# Nanobody mutations against a threonine/serine exporter family protein

The target was a threonine/serine exporter family protein from Enterocloster aldenensis.

Target sequence: MEVSRYLDLFVDIGQAMLEAGAGIHRVEDTIYRLCGAYGLGRADIFAIRSLILVTIREDTGKSYTDSRRIYGIGTNMARLEELNALSRYICRERPEAAEIDSEKGRMRGEEDEGKI

Starting nanobody, numbered sequentially along the chain: QVQLVESGGGLVQAGGSLRLSCAASGRTPIIFSYGWFRQAPGKEREIVGAIIPILEKTYYADSVRGRVTISRDYAQNTVYLQMNSLKPEDTAVYYCAASTDLTTRVSTDEDEYRYWGQGTQVTVSS

Folding the sequences together gives this model.
């Protein structure tokens, strides 16, 4: 189980939800359920409008932490509905995560900022 | 099964614009990633750009950066490749590709994309 990779993805989803206007408790609950669905360990989730912080603690004592600064919150109900549907799908089907970013992201630094 | 159908290819003069569409259909889980690839005659197939629509993450190859934009139409389950300021070297068959694998970053590796469309020809005349 690659805990840090799944944690990074689940925090990405939580960040997207918060930016689309989801309530803080909804964001925390979503991350908690995603972590639980994959058995990542005991999740402590703290979210405020400017920050999401998640710590996973395994029974072995090993821990993983991910944090995300939030710069802006809007309102996008269509995106929020789709994010909610995605999170339910992930919890139900538990698809595998791809091993993409370890080679490309570190070597290139080429992520575009041109969002649509 | 996921079925991808590209459309919008054709002949265009240099400096012009063209928008390709990729429509996804069939019974499938959520498509998480789309990639646009192209293959010019006698060359290897190469990435043009990719997107993880729900996370709003994109990648564009250096050869097209600033001239192309990938977008999604949530209502029609369609991804677009808008190409502007087209050059004769953009002449190629363009392919839409998709993956249902979860990821935090877009992939530029064609082996990460399981589903492929048939391709659509783009020809840019000088």
């Amino acid at each position: 189980m690659e805990v840090s990779r799944y944690l990074d993805l689940f925090v990405d989803i939580g960040q997207a939800m918060l930016e689309a206007g989801a309530g803080i408790h909804r964001v925390e609950d979503t991350i908690y359920r995603l972590c639980g669905a994959y058995g990542l360990g005991r999740a402590d989730i703290f979210a405020i409008r400017s920050l999401i912080l998640v710590t996973i603690r395994e029974d072995t004592g090993k821990s993983y932490t991910d944090s995300r600064r939030i710069y802006g919150i809007g309102t996008n109900m269509a995106r929020l509905e789709e994010l909610n549907a995605l999170s339910r799908y992930i919890c139900r089907e538990r698809p595998e995560a791809a091993e993409i970013d370890s080679e490309k992201g570190r070597m290139r630094g080429e992520e575009d900022e041109g969002k649509i | 099964q996921v079925q991808l159908v590209e459309s919008g290819g054709g002949l265009v003069q240099a400096g012009g614009s063209l928008r390709l569409s990729c429509a996804a259909s069939g019974r499938t889980p959520i498509i998480f990633s789309y990639g646009w690839f192209r293959q010019a005659p006698g060359k290897e197939r190469e990435i043009v750009g990719a997107i993880i629509p729900i996370l709003e993450k994109t990648y564009y190859a250096d050869s097209v950066r600033g001239r192309v934009t990938i977008s999604r139409d949530y209502a029609q389950n369609t991804v677009y490749l808008q190409m502007n300021s087209l050059k004769p070297e953009d002449t190629a068959v363009y392919y839409c590709a998709a993956s249902t694998d979860l990821t935090t970053r877009v992939s530029t590796d064609e082996d990460e994309y399981r589903y492929w469309g048939q391709g659509t020809q783009v020809t840019v005349s000088s």

All structures and binding outcomes here were computed predictions, not experimental measurements.

Trial 1. D101R in CDR3 raised predicted affinity greatly and became the current lead. The starting nanobody had no reliable placement on the target, whereas the new arginine lay against target E96 and A98. Replacing a negative charge with a positive one probably suited this acidic loop.

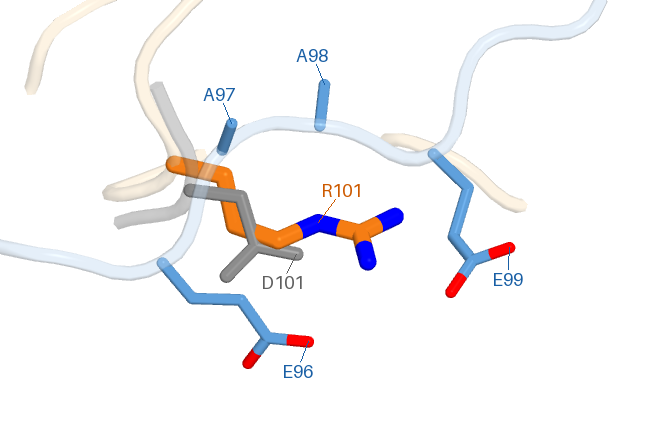
D101R near target E96, A97, A98 and E99, with the old side chain gray, the new one orange and target residues blue. Throughout, dashed lines are the polar contacts of just the one model drawn; the text goes by what most predictions agree on, which may be fewer bonds.

Trial 2. With T103W in CDR3, the nanobody was predicted to bind much more weakly. Threonine had grazed target L9 and A98, but tryptophan found no stable partner. The binder moved, losing contacts with target I13 and A98 and a backbone hydrogen bond to E96, which suggested that the large ring did not fit.

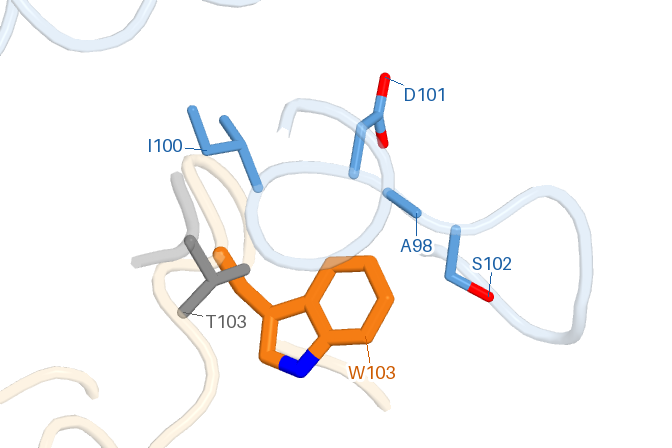
T103W beside target A98, I100, D101 and S102.

Trial 3. I30M in CDR1 and R105K in CDR3 left predicted affinity about the same and were not kept. Methionine, like isoleucine, rested on target L86 and Y89, while lysine touched target M107 more lightly than arginine had. A new backbone hydrogen bond to target Y89 and a salt bridge from binder R101 to target E96 brought no net benefit.

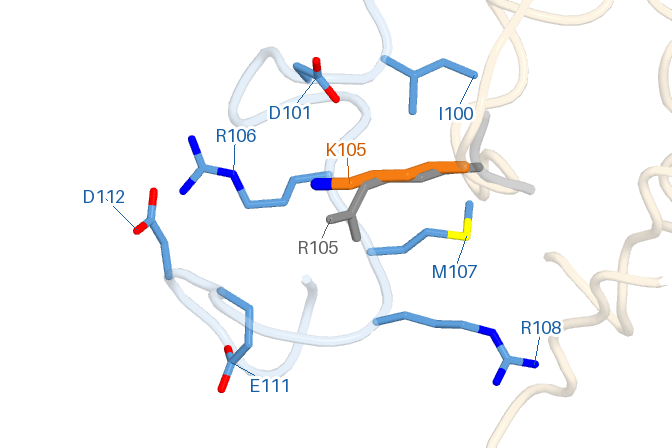
R105K with nearby target residues including I100 and M107.

Trial 4. L55F and Y59R in CDR2, with V106P in CDR3, were superior by the score and were carried forward. Phenylalanine retained leucine's contacts with target D12 and I13. Arginine gave up tyrosine's hydrogen bond to the target G114 backbone and brushed D112, E113 and G114, while proline added a faint contact with target D112. A larger hydrophobic surface or better charge matching may have helped, but no mutation was isolated.

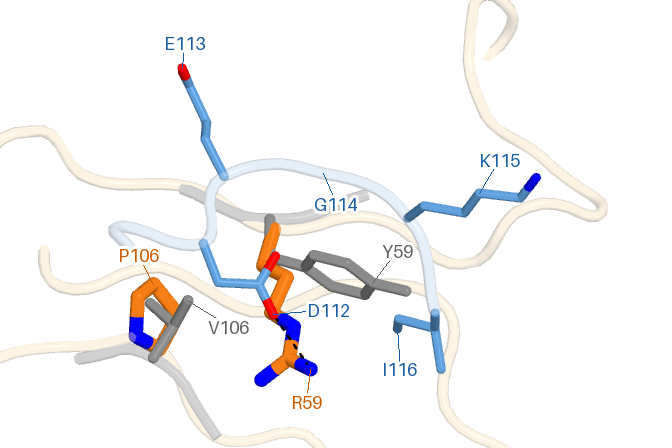
Y59R and V106P alongside target residues D112 to I116.

Trial 5. I54M in CDR2 was expected to enhance affinity and joined the current lead. Both residues sat against target E82, L83 and L86 and made a backbone hydrogen bond to target R79, while binder Y74 lost contact with target E82. These contacts did not explain the gain.

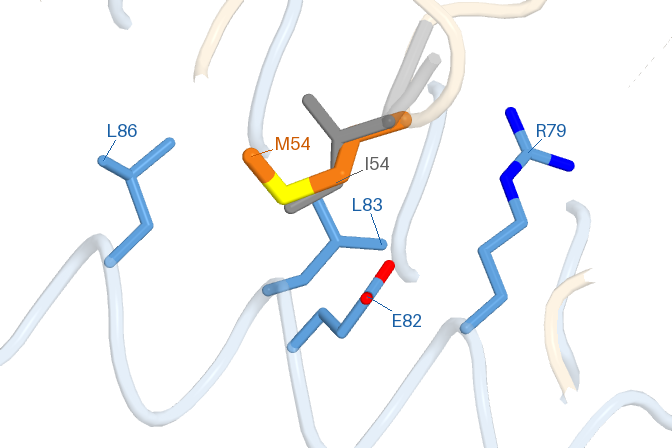
I54M among target R79, E82, L83 and L86.

Trial 6. Predicted affinity fell with F32W in CDR1, R59E in CDR2 and S107G in CDR3. Tryptophan reached target L9 as well as L86, and glycine grazed target I100 where serine had grazed D101. Glutamate met target M107 but forfeited the salt bridge that arginine made with target D101 in the current lead. The binder also shifted, taking its F55 off target L9. Either added bulk or charge reversal could have contributed.

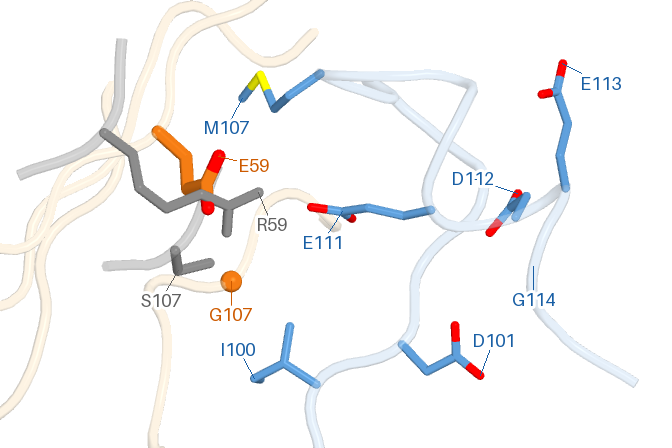
R59E and S107G with target residues including I100, D101 and M107.

Trial 7. A50L in CDR2 was far inferior by the score. Alanine had made no lasting target contact, and leucine only skimmed target M107 as the binder changed position. The larger side chain may have disturbed how the nanobody sat, although the contacts hardly explained so large a loss.

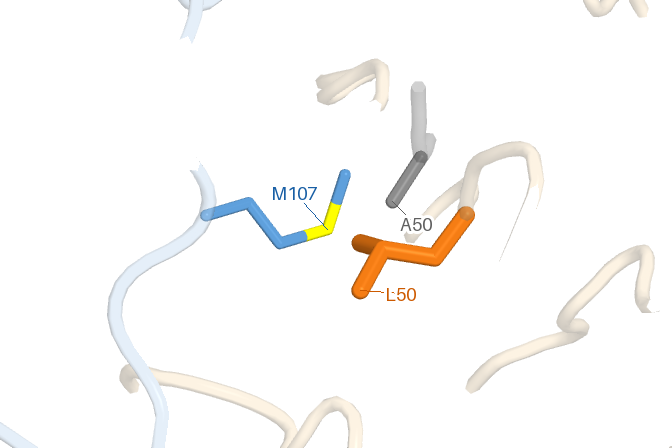
A50L next to target M107.

Trial 8. T104R and S107H, both in CDR3, were expected to reduce affinity. Arginine kept threonine's contacts with target D8 and L9 and added salt bridges to D8 and D12, but also approached the positively charged target R68. Histidine met target D101 more fully than serine had. Repulsion or the accompanying shift of the binder may have outweighed the new salt bridges.

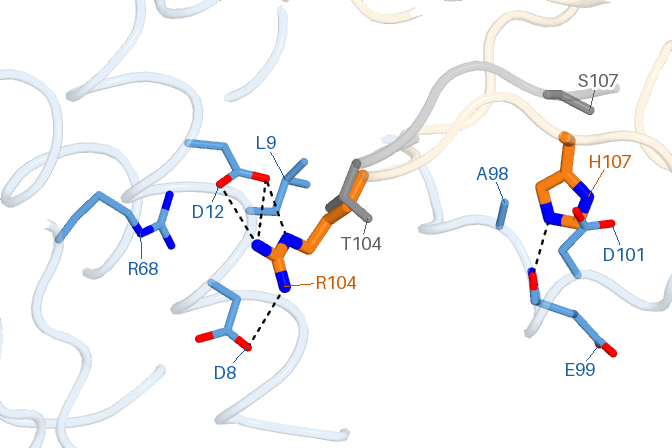
T104R and S107H with target residues including D8, L9, D12, R68 and D101.

Trial 9. With F32W alone, predicted affinity fell sharply. Tryptophan added target Y89 to the existing L86 contact, but the binder moved, separating its F55 from target L9 and its E56 from target R79. Both losses had also occurred in trial 6, suggesting that the bigger ring displaced CDR2.

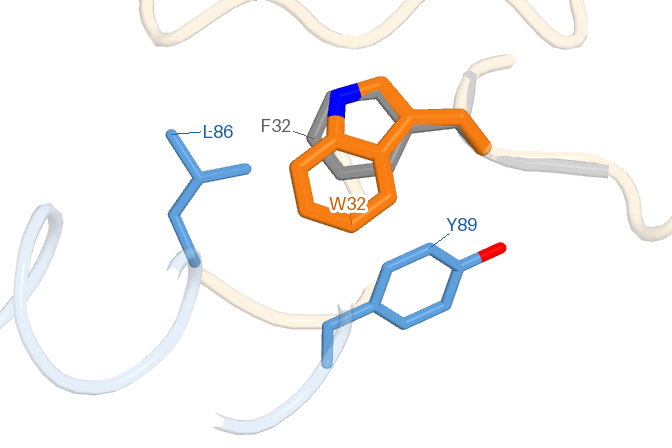
F32W near target L86 and Y89, with the old binder laid onto the new pose.

Trial 10. A variant carrying F55Y, R59S and R101H was predicted to bind far more weakly. In the current lead, F55 lay against target L9, D12 and I13, R59 paired with target D101, and R101 brushed target A98. The variant could not be placed reliably, so the loss could not be traced to any one mutation.

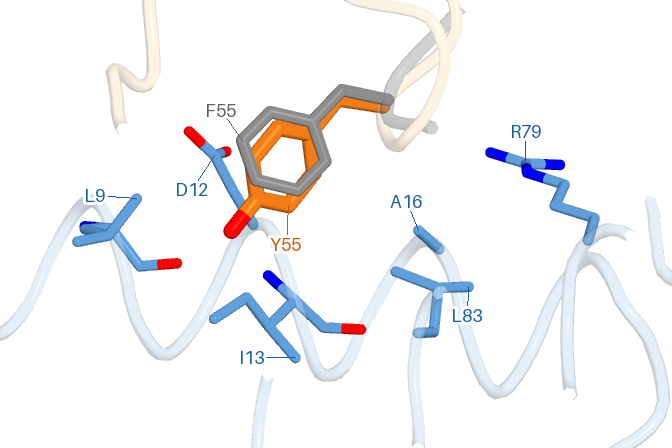
F55Y near target residues including L9, D12 and I13, with the variant laid onto the earlier design's pose.

Trial 11. D111L in CDR3 was about level by the score and was not adopted. The binder shifted, but neither aspartate nor leucine held a contact with the target, which probably explained the tolerance.

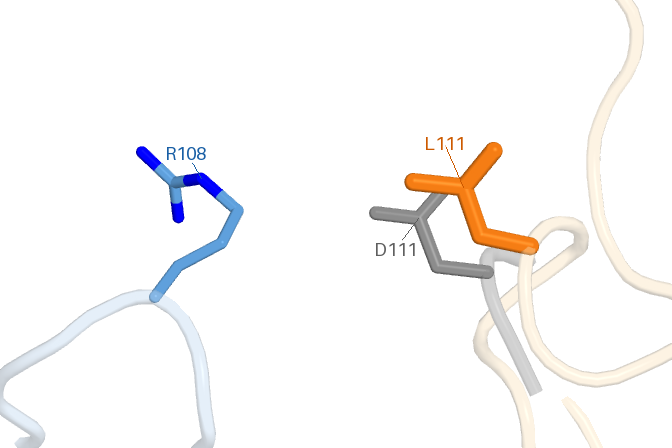
D111L shown with target R108.

Trial 12. Combining R105Y, T108D and D111L in CDR3 lowered predicted affinity. Tyrosine lay on target R106 and E113 instead of arginine's partner I100, and leucine again made no stable contact. Threonine's hydrogen bonds to target D101 disappeared, and the binder shifted, drawing its M54 away from target E82 and L83. Repulsion between the new aspartate and target D101 was a plausible cause, though T108D was not tested alone.

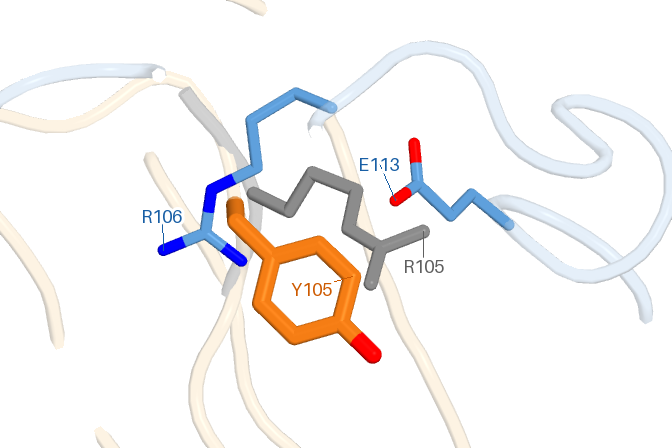
R105Y near target R106 and E113, with the old binder laid onto the new pose.

Trial 13. F55Y by itself was expected to reduce affinity severely. Phenylalanine had nestled against target L9, D12 and I13, whereas the tyrosine variant had no dependable binding position. The added hydroxyl may have been too polar or too bulky for this partly hydrophobic site. This mutation alone could have accounted for trial 10.

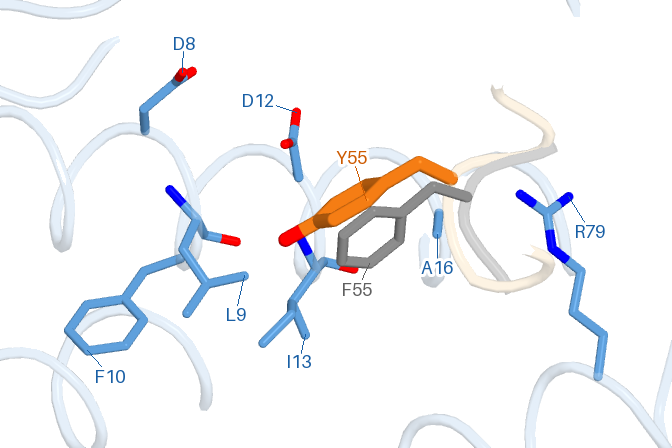
F55Y near target residues including L9, F10, D12 and I13, with the variant laid onto the earlier design's pose.

Trial 14. With F32M in CDR1 and P53A in CDR2, the nanobody was predicted to bind more tightly and became the current lead. Methionine preserved the contact with target L86, while alanine dropped proline's light touch on target R79. Hydrogen bonds appeared from binder Y74 to target R79 and from binder T104 to target D8, and binder E56 no longer sat near the like-charged target E19. The loops may have settled more comfortably, though neither mutation could be credited separately.

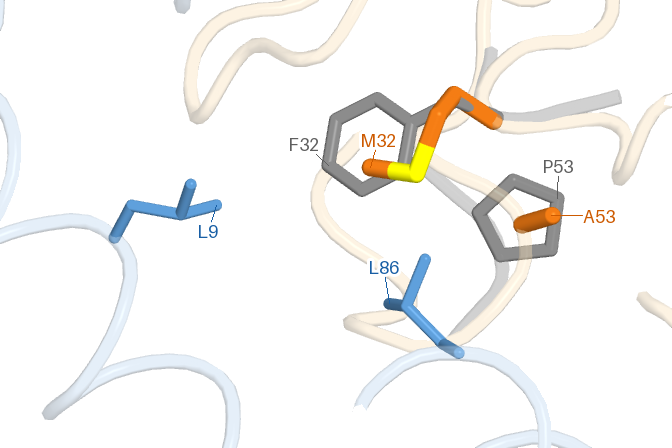
F32M and P53A with target L9 and L86.

Trial 15. The reversions M54I and P106V left predicted affinity essentially unchanged and were not kept. Isoleucine made the same contacts as methionine, and neither residue at binder position 106 engaged the target steadily. The binder shifted, its F55 gaining target A16 while its L102 lost target L9 and A97. Methionine's advantage in trial 5 therefore seemed to depend on the surrounding sequence.

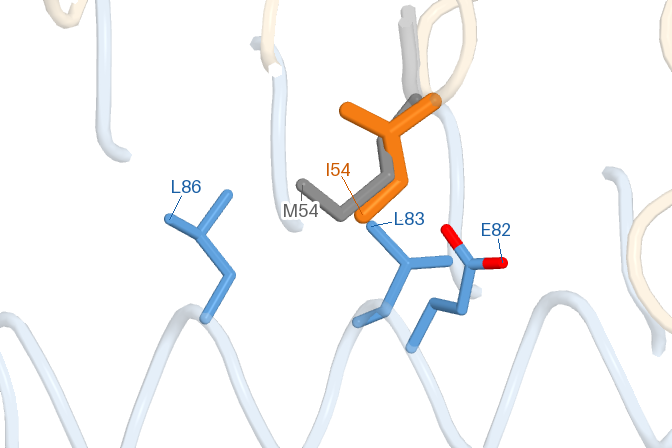
M54I beside target E82, L83 and L86.

Trial 16. L102F in CDR3 was inferior by the score. Leucine had fitted among target L9, I90, P95 and A97, with a hydrogen bond between its backbone and that of target A98. Phenylalanine lost that bond and the A97 contact, and binder T104 lost its hydrogen bond to target D8. The ring probably pushed the loop out of alignment.

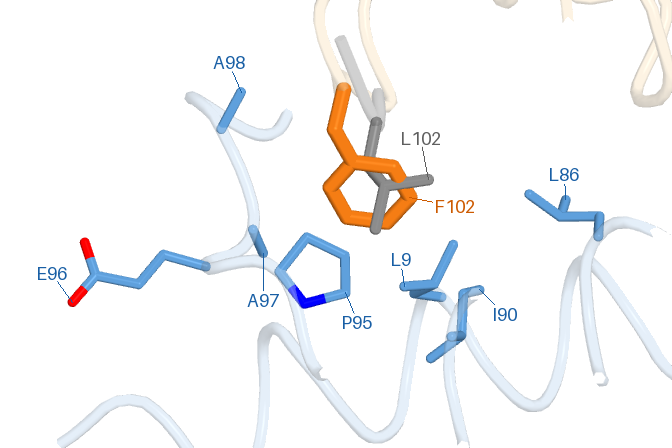
L102F among target residues including L9, I90, P95, A97 and A98.

The best design overall came from trial 14 and carried F32M, P53A, I54M, L55F, Y59R, D101R and V106P. It had a confidently modelled interface and was predicted to bind far more tightly than the starting nanobody.

Final sequence: QVQLVESGGGLVQAGGSLRLSCAASGRTPIIMSYGWFRQAPGKEREIVGAIIAMFEKTRYADSVRGRVTISRDYAQNTVYLQMNSLKPEDTAVYYCAASTRLTTRPSTDEDEYRYWGQGTQVTVSS

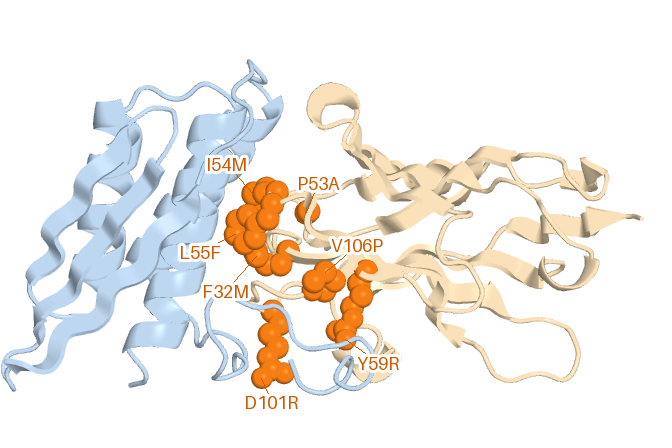
The final complex, with the target pale blue, the binder pale orange and side chains that differ from the start as orange spheres.

The predictions favored closely sized hydrophobic side chains against the target's helices. Binder I30, M32 and M54 gathered around target L86, with isoleucine or methionine tolerated at positions 30 and 54. Phenylalanine at binder position 55 covered target L9 and I13, and leucine at 102 lay among target L9, I90 and P95 while its backbone bonded to A98.

Around this core, the predictions favored arginine over aspartate at binder position 101, and retained T104 and Y74 as hydrogen bond partners for target D8 and R79. Charges were complementary: binder K57, R65 and R72 paired with target D12, E110 and E82 respectively, binder E56 paired with target R79, and binder R59 lay against target E113.

The clearest changes to avoid, by prediction, were tyrosine at binder position 55 and extra bulk in the form of tryptophan at 32 or 103, leucine at 50 or phenylalanine at 102. Acidic residues at 59 or 108 and arginine at 104 were also suspect, although they were tried only alongside other mutations.